# Mutating a minibinder against Transgelin-3

A phenylalanine on a helix of Transgelin-3, from scallops (Pectinidae), was the landmark of this binding site. Polar and charged helical residues followed it in the sequence, and a loop mixing hydrophobic side chains with lysines preceded it. The binder was a helical miniprotein of 66 residues.

Target sequence: MSTRATKSGAAWSNEKKMEENYDREDAQGTPKHIINWINSVMSGEKDYVECKDTDWKSLCTFLRDGVILCKFINILLAKEEKPKVLFSKKCANSFAAMTNIENFNKGCETYGLAKEFSFQSGDLWELRKGPFYNVINCLHSLGFTANSKSYIPAYAGEITKYADRD

Starting binder: GLATAEELDAFFASLSPEEVERQILEFYERLEEEGVEALAEAFRAMGLDLEETFRAMQRQYWRALQ

This is the structural model for those sequences.
């Protein structure tokens, strides 16, 4: 069991590393490809308002309560004739938001995303850049999963390029 | 005391998938209308932990759809 001091020190170092990973993906245009894909899939949905900003904080805020993510995964699931996730549409509190996010991750698993690509609800809810990398990594991998199923509109993201491998 | 996860699982397993879905959707409606604190207190008065009860609903929903 980790101590709080150990967690804080290790968490700070790990979080800084995740921010660097986010910046690497951002330099490749990954967050832009993700939101373009989400906007395309959601374009026929009643009352959908597009996220037009591509900075990490705008994207994180846009997705934060899990409502859009649940609607999004349900469109993908329906094409595969798989059961939809249930979620809180109004999402009036953090409990509802965090359960929506958990349901999104379950929907991804049902869709065929490998479990190691799921993220924790706090990775999105806490609105922090480092942990948000886990969300982007999930959505990036989901895009390739959808492409492998010939889903249209196709995800246009590029395979992650690593300059160094640690 | 409070109902155990095993007791909650047994209860929800006795319901049809349609009934479990209705319970989850009603839970979300009450959560939105009453707020988490008031709903948790109401559940505790019935011997139920709010989160454990909801988790049991979710487990059964996904189990029934497999």
């Amino acid at each position: 069991m980790s101590t709080r001091a150990t967690k804080s020190g290790a968490a700070w170092s790990n979080e800084k590393k995740m921010e660097e990973n986010y910046d690497r993906e951002d330099a490749q245009g990954t967050p832009k490809h993700i939101i373009n894909w989400i906007n395309s899939v959601m374009s026929g949905e009643k009352d959908y308002v597009e996220c037009k900003d591509t900075d990490w904080k705008s994207l994180c805020t846009f997705l934060r309560d899990g409502v859009i993510l649940c609607k999004f995964i349900n469109i993908l699931l329906a094409k595969e004739e798989k059961p939809k996730v249930l979620f809180s549409k109004k999402c009036a509190n953090s409990f509802a938001a965090m359960t929506n996010i958990e349901n999104f991750n379950k929907g991804c698993e049902t869709y065929g995303l490998a479990k190691e690509f799921s993220f924790q609800s706090g990775d999105l809810w806490e609105l922090r850049k480092g942990p948000f990398y886990n969300v982007i990594n999930c959505l990036h991998s989901l895009g390739f999963t959808a492409n492998s199923k010939s889903y249209i509109p196709a995800y246009a993201g590029e395979i992650t390029k690593y300059a160094d491998r640690d | 005391g409070l109902a155990t996860a095993e007791e909650l699982d047994a209860f929800f397993a006795s319901l049809s998938p349609e009934e479990v879905e209705r319970q989850i959707l009603e839970f979300y409606e009450r959560l939105e209308e009453e707020g988490v604190e008031a709903l948790a207190e109401a559940f505790r008065a019935m011997g139920l932990d709010l989160e454990e009860t909801f988790r049991a609903m979710q487990r059964q929903y996904w189990r029934a759809l497999q």

Nothing here was measured experimentally: all structures and binding effects were computational predictions.

In the starting model, binder helices 2, 3 and 4 gathered around that phenylalanine, target F95. Helices 2 and 4 also met the target loop from P83 to K90, and binder Y28 and Q58 hydrogen-bonded to target N103. Throughout, residues numbered 83 or higher belong to the target, and those up to 66 to the binder.

A script chose the mutations. Each variant was built on and compared with the baseline, the best design at that point.

## E51W

E51W, in helix 4, ranked far worse than the starting design. The glutamate had rested against target F95. Tryptophan kept that contact and reached T99, but the salt bridge between binder R55 and target E102 disappeared. The bulky ring may have disturbed R55, one helical turn away, at a cost the extra packing could not repay.

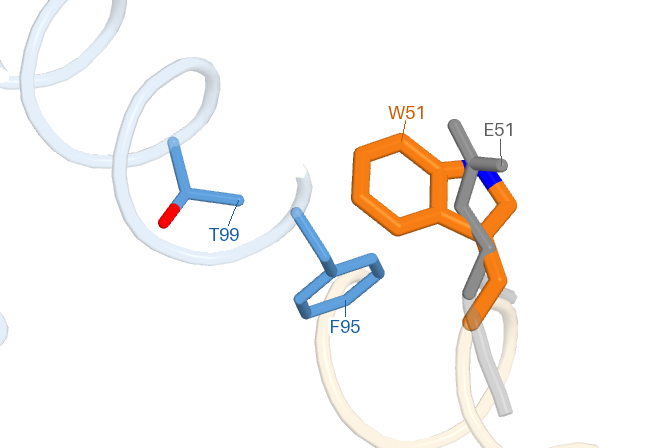
E51W beside target F95 and T99, with the old side chain gray, the new one orange and target residues blue. Each close-up shows one of several predicted models, with close polar atoms joined by dashes; only those that persist from model to model count as bonds in the text.

## L31K

Predicted affinity fell sharply with L31K in helix 2. Leucine had lain against target F95 and A96, whereas the lysine variant could not be placed on the target with confidence. A likely reason was the cost of drawing a charged group out of water onto a nonpolar patch.

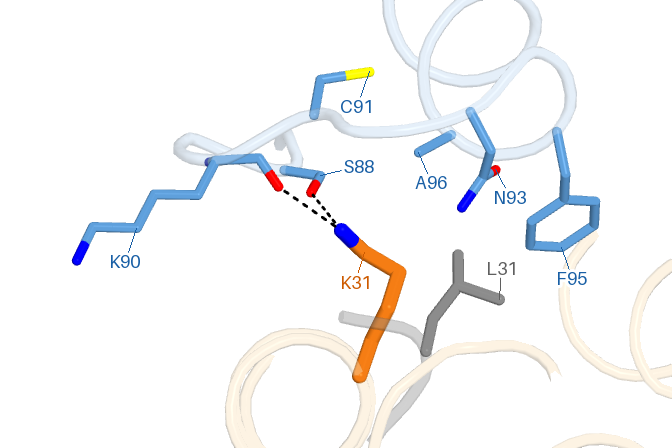
L31K with target S88, K90, C91, N93, F95 and A96.

## I24T and Y28V

Together, the helix 2 mutations I24T and Y28V made the design much less likely to bind, by the model. Binder I24 had touched target L86, while Y28 had packed against F87 and S88 and hydrogen-bonded to N103. No reliable bound arrangement emerged for the variant. Both side chains became smaller, probably removing support along the target loop, but their effects could not be separated.

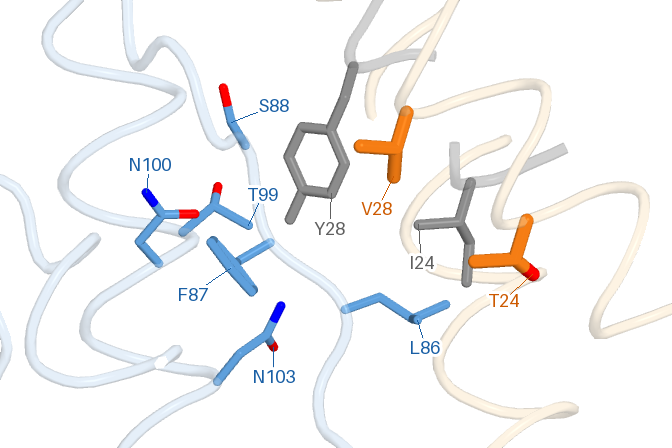
I24T and Y28V with target L86, F87, S88, T99, N100 and N103.

## W62A

W62A, in helix 4, was predicted to diminish binding greatly. Tryptophan had spanned target V85 in the loop and K106 in the helix, and alanine made no lasting contact. Neighboring binder Y61 also lost its hydrogen bond to the K84 backbone, suggesting that the large ring helped seat this end of helix 4.

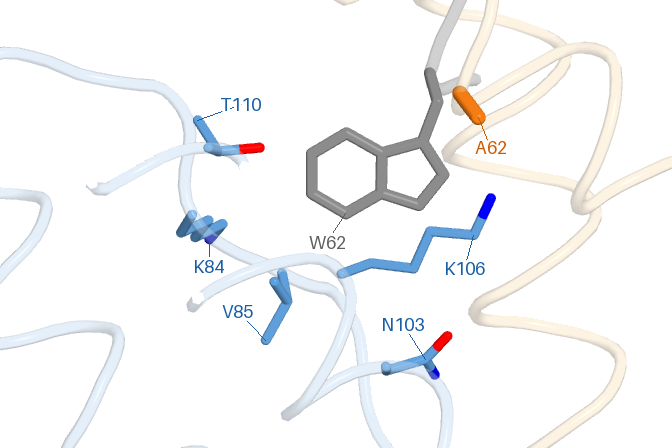
W62A with target K84, V85, N103, K106 and T110.

## V36L

V36L, in helix 3, ranked better than the start and became the baseline. Both side chains touched target F95, but the surroundings rearranged with leucine: binder L50 came against the ring, L31 left it, and Y28 gained a hydrogen bond to target T99. The longer side chain may have given the helices a better fit around F95.

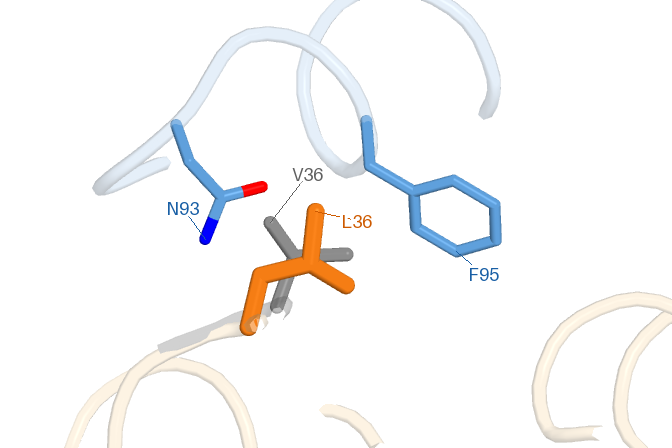
V36L beside target N93 and F95.

## L50W and Y61M

With L50W and Y61M, both in helix 4, predicted affinity fell. W50 still met target F95 and M61 still met L86, but methionine lacked the hydroxyl to replace tyrosine's hydrogen bond to the K84 backbone. Binder L31, L36 and W62 lost their packing against A96, F95 and V85, respectively. New contacts, including hydrogen bonds from Q58 to target E102 and from W62 to N103, apparently did not compensate. Either mutation could have been responsible.

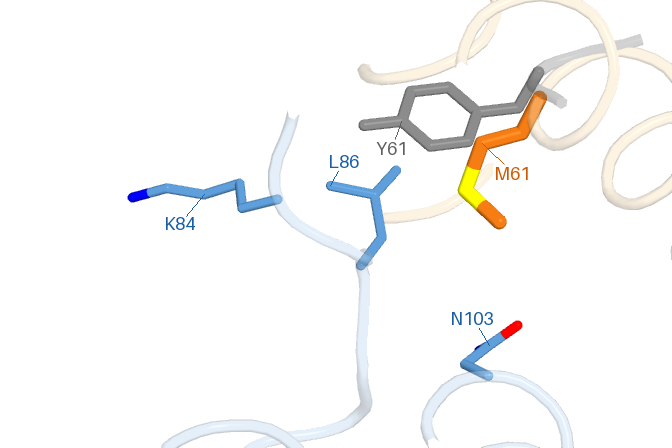
Y61M with target K84, L86 and N103.

## E32V and W62Y

The variant combining E32V in helix 2 with W62Y in helix 4 ranked far worse. Valine stayed against target K90 but gave up glutamate's hydrogen bonds to S88 and the K90 backbone. Tyrosine preserved the packing on V85 and K106 and added a hydrogen bond to N103. The cost may have come from lost polarity at position 32, the smaller ring at 62, or both.

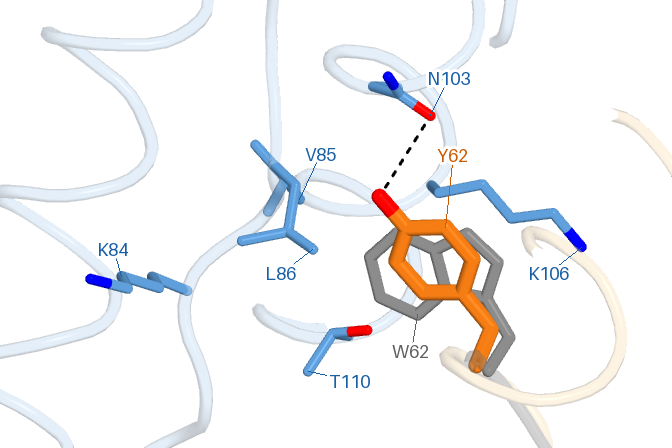
W62Y with target K84, V85, L86, N103, K106 and T110.

## L50S

By the model, L50S left the design less likely to bind. Leucine had contacted target F95, while the small, polar serine had no stable partner on the target. Binder L31 returned to F95 and E32 bonded to the K89 backbone, while Y28 traded its T99 hydrogen bond for packing on L86. The loss suggested that nonpolar cover from position 50 was useful.

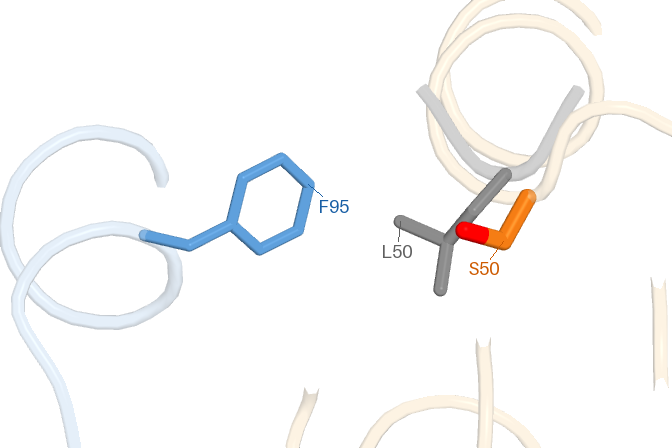
L50S beside target F95.

## L25A and E32K

L25A and E32K, both in helix 2, were together predicted to diminish binding severely. In the baseline, L25 had leaned on target L86, and E32 had hydrogen-bonded to S88 and the K90 backbone. The model found no trustworthy placement for the variant. A positive charge near target K89 and K90 could have been repelled, although trimming L25 could also have explained the result.

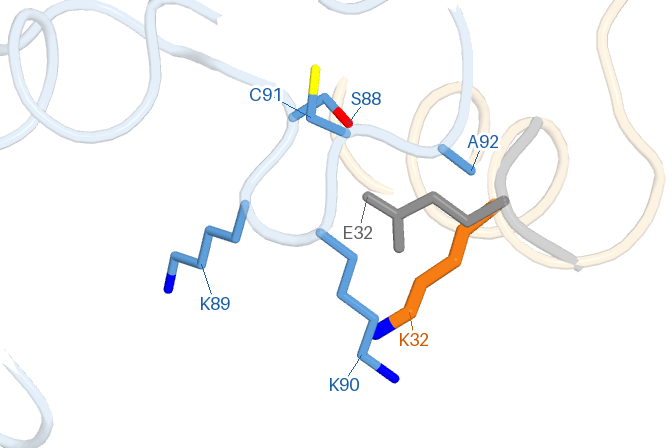
E32K, with the variant overlaid on the earlier design's pose, beside target S88, K89, K90, C91 and A92.

## L65V

Predicted affinity rose with L65V, near the end of helix 4, and the mutation joined V36L in the baseline. Valine touched target P83 as leucine had. Farther away, binder E32 exchanged its hydrogen bonds for a salt bridge with K90, and Y28 went from hydrogen-bonding with T99 to packing against it. The shorter side chain may have let the binder settle differently, but the local contact did not explain the gain.

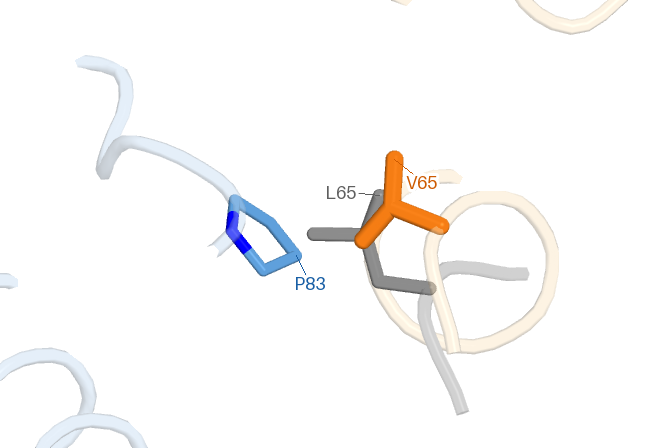
L65V beside target P83.

## Y28L

Y28L ranked far worse than the new baseline. Leucine retained the packing against target F87 and S88 but lost the T99 contact and the hydrogen bond to N103. The salt bridges from binder E32 to K90 and R55 to E102 also went, although E32 formed hydrogen bonds to the loop. Tyrosine's length and hydroxyl seemed to let it engage the target's loop and helix at once.

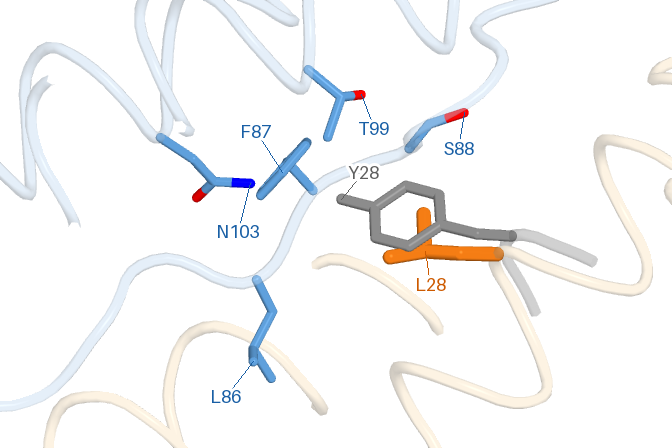
Y28L with target L86, F87, S88, T99 and N103.

## L31Y and V65I

The model rated the variant with L31Y and V65I much less likely to bind. I65 kept the contact with target P83. Y31 stayed on N93 and A96 and added a hydrogen bond to N93, but it left F95, as did binder F54. Disrupted packing around F95 was a plausible cause, though this pair alone could not assign it to either mutation.

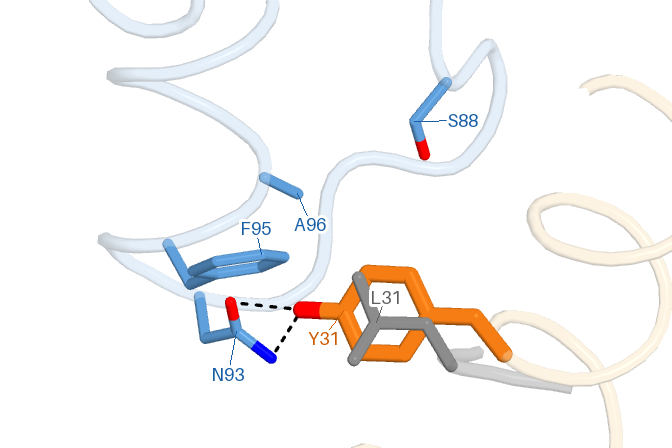
L31Y with target S88, N93, F95 and A96.

## Y61I

Y61I brought a steep fall in predicted affinity. Tyrosine had packed against target L86 and hydrogen-bonded to the K84 backbone, and isoleucine did neither. The salt bridges from binder E21 to K84 and E32 to K90 were lost too. A short side chain branched near the backbone probably could not reach the loop, which the longer methionine had still touched.

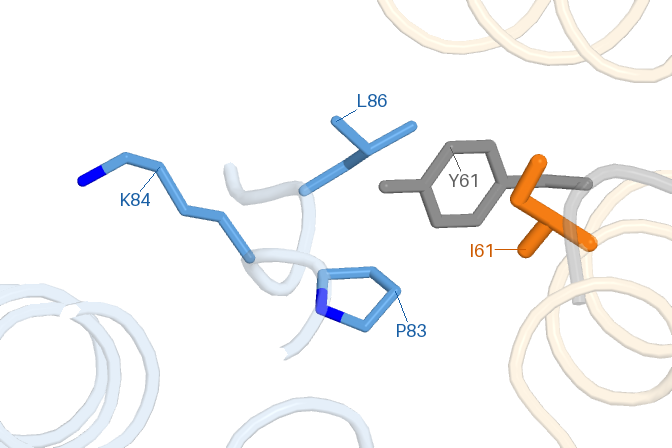
Y61I with target P83, K84 and L86.

## E41A and F54Y

E41A in helix 3 and F54Y in helix 4 were together predicted to boost binding, and both were carried forward. Position 41 had no persistent target contact before or after. Y54 kept phenylalanine's packing against target F95 and T99 and added a hydrogen bond to N103. Binder Q58 switched its hydrogen bond from N103 to the L86 backbone, Y28 regained its bond to T99, and W62 reached K84.

Adding a hydroxyl while preserving the ring plausibly suited this boundary between nonpolar and polar surface. F54Y was never tested alone, however, and helix-favoring alanine at 41 may have contributed.

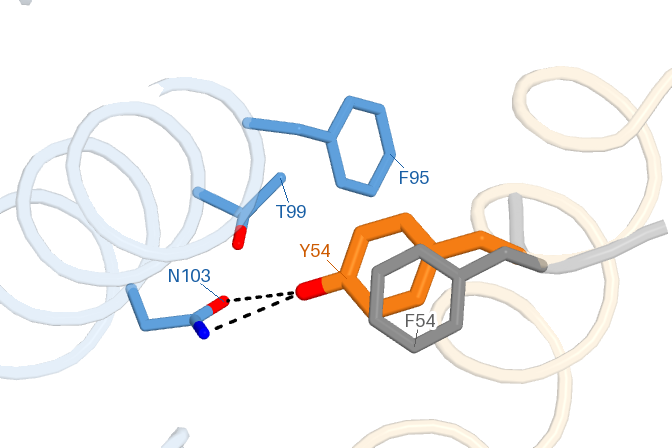
F54Y with target F95, T99 and N103.

## E21K

E21K, in helix 2, ranked about the same, so the baseline kept glutamate. Lysine maintained the contact with target L86 but lost the salt bridge to K84, and binder Y54 slipped off F95. The tolerated charge reversal suggested that this salt bridge contributed little, as is common for ion pairs exposed to water.

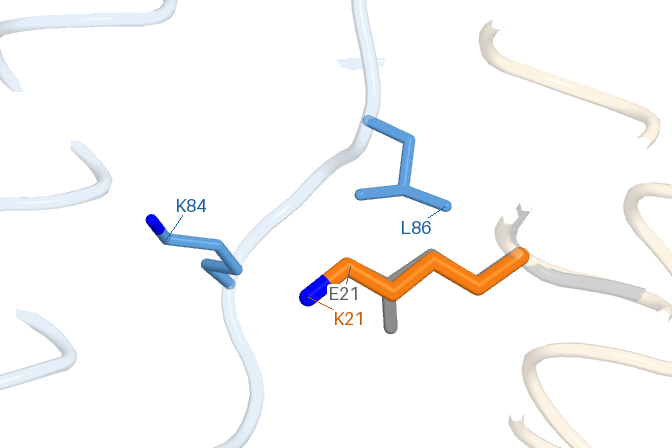
E21K beside target K84 and L86.

## Y28M and Q66V

Predicted affinity fell a long way when Y28M was paired with Q66V at the binder's C terminus. Methionine lay along target L86, F87 and S88 without tyrosine's hydrogen bonds to T99 and N103. Valine lost glutamine's bond to T110, and binder Q58 released the L86 backbone. Nonpolar contact apparently could not replace these polar links, though each mutation's share was unknown.

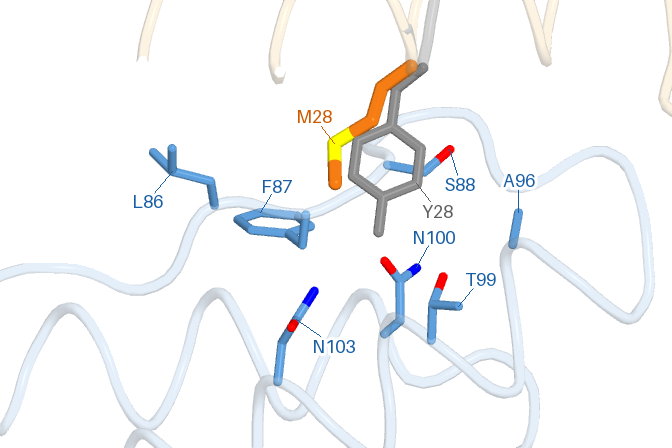
Y28M with target L86, F87, S88, A96, T99, N100 and N103.

## Y28L in the presence of A41 and Y54

Repeated on the updated baseline, Y28L ranked worse. Leucine again held target F87 and S88 but could not hydrogen-bond to T99 or N103, and binder L31 came away from N93 and A96. The penalty was milder than before, perhaps because N103 now had Y54 as a partner and gained a hydrogen bond from binder W62.

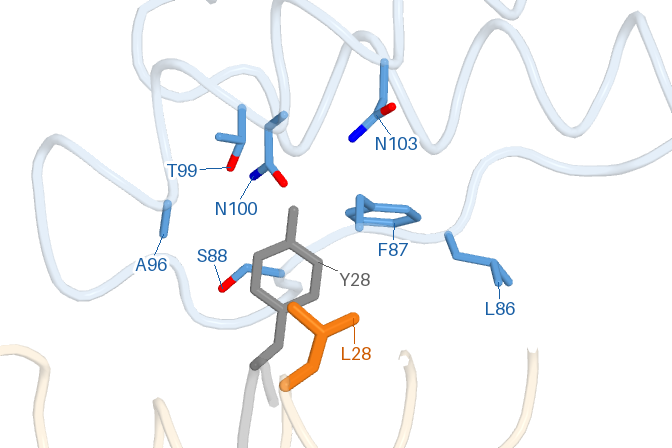
Y28L among target L86, F87, S88, A96, T99, N100 and N103.

## L31Y

On its own, L31Y was predicted to diminish binding greatly. Leucine had fitted against target N93, F95 and A96, whereas tyrosine kept only A96. Binder Y28 lost its T99 hydrogen bond and engaged L86. Taken with the earlier lysine and tyrosine variants, this suggested that position 31 needed a compact, nonpolar side chain.

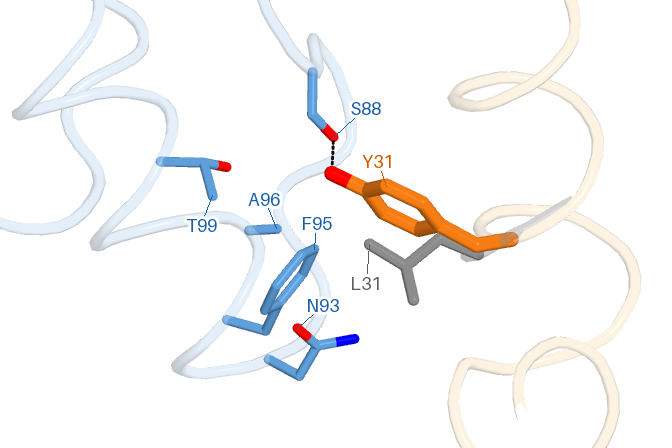
L31Y with target S88, N93, F95, A96 and T99.

## W62H

W62H was less likely to bind, by the model, and was not kept. Tryptophan had covered target P83, K84, V85 and K106, while histidine reached only K106. The smaller, more polar ring appeared unable to span the gap from helix to loop.

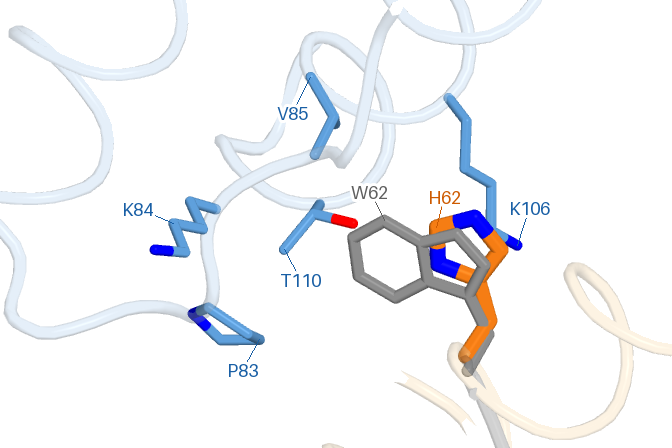
W62H with target P83, K84, V85, K106 and T110.

## The resulting design

The best design carried V36L, E41A, F54Y and L65V. It ranked far better than the start, and its interface was predicted with confidence.

Final binder: GLATAEELDAFFASLSPEEVERQILEFYERLEEEGLEALAAAFRAMGLDLEETYRAMQRQYWRAVQ

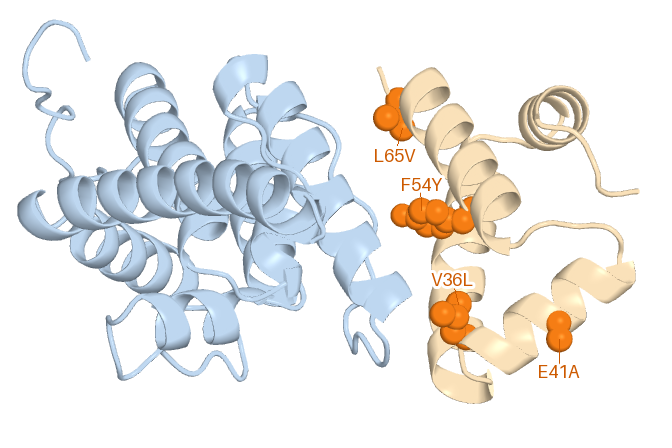
The whole final complex, with the target pale blue, the binder pale orange and side chains that differ from the start as orange spheres.

## What the predictions favored

Around target F95, the predictions favored a largely nonpolar enclosure formed by binder F27, L31, L36, L50 and Y54, with E51 alongside. Leucine suited positions 31, 36 and 50. More bulk did not reliably help: tyrosine at 31 and tryptophan at 51 each ranked far worse.

At target T99 and N103, the preferred side chains combined an aromatic ring with a hydroxyl. Every variant that replaced binder Y28 ranked lower, and Y54 joined the same network as part of a favorable pair of mutations. Nearby, binder R55 complemented the charge of target E102.

Along target P83 to L86, the model favored large aromatics: tyrosine at binder position 61 to reach the loop backbone, and tryptophan at 62 to bridge across to K106. Valine was preferred to leucine at 65, while position 21 accepted either charge. Glutamate at 32 appeared to suit the lysine-bearing end of the loop, although it was only ever replaced alongside another mutation.

By these predictions, the changes to avoid were a positive charge or a large ring at 31, a small polar residue at 50, a bulky ring at 51, aliphatic replacements at 28 and 61, and smaller side chains at 62.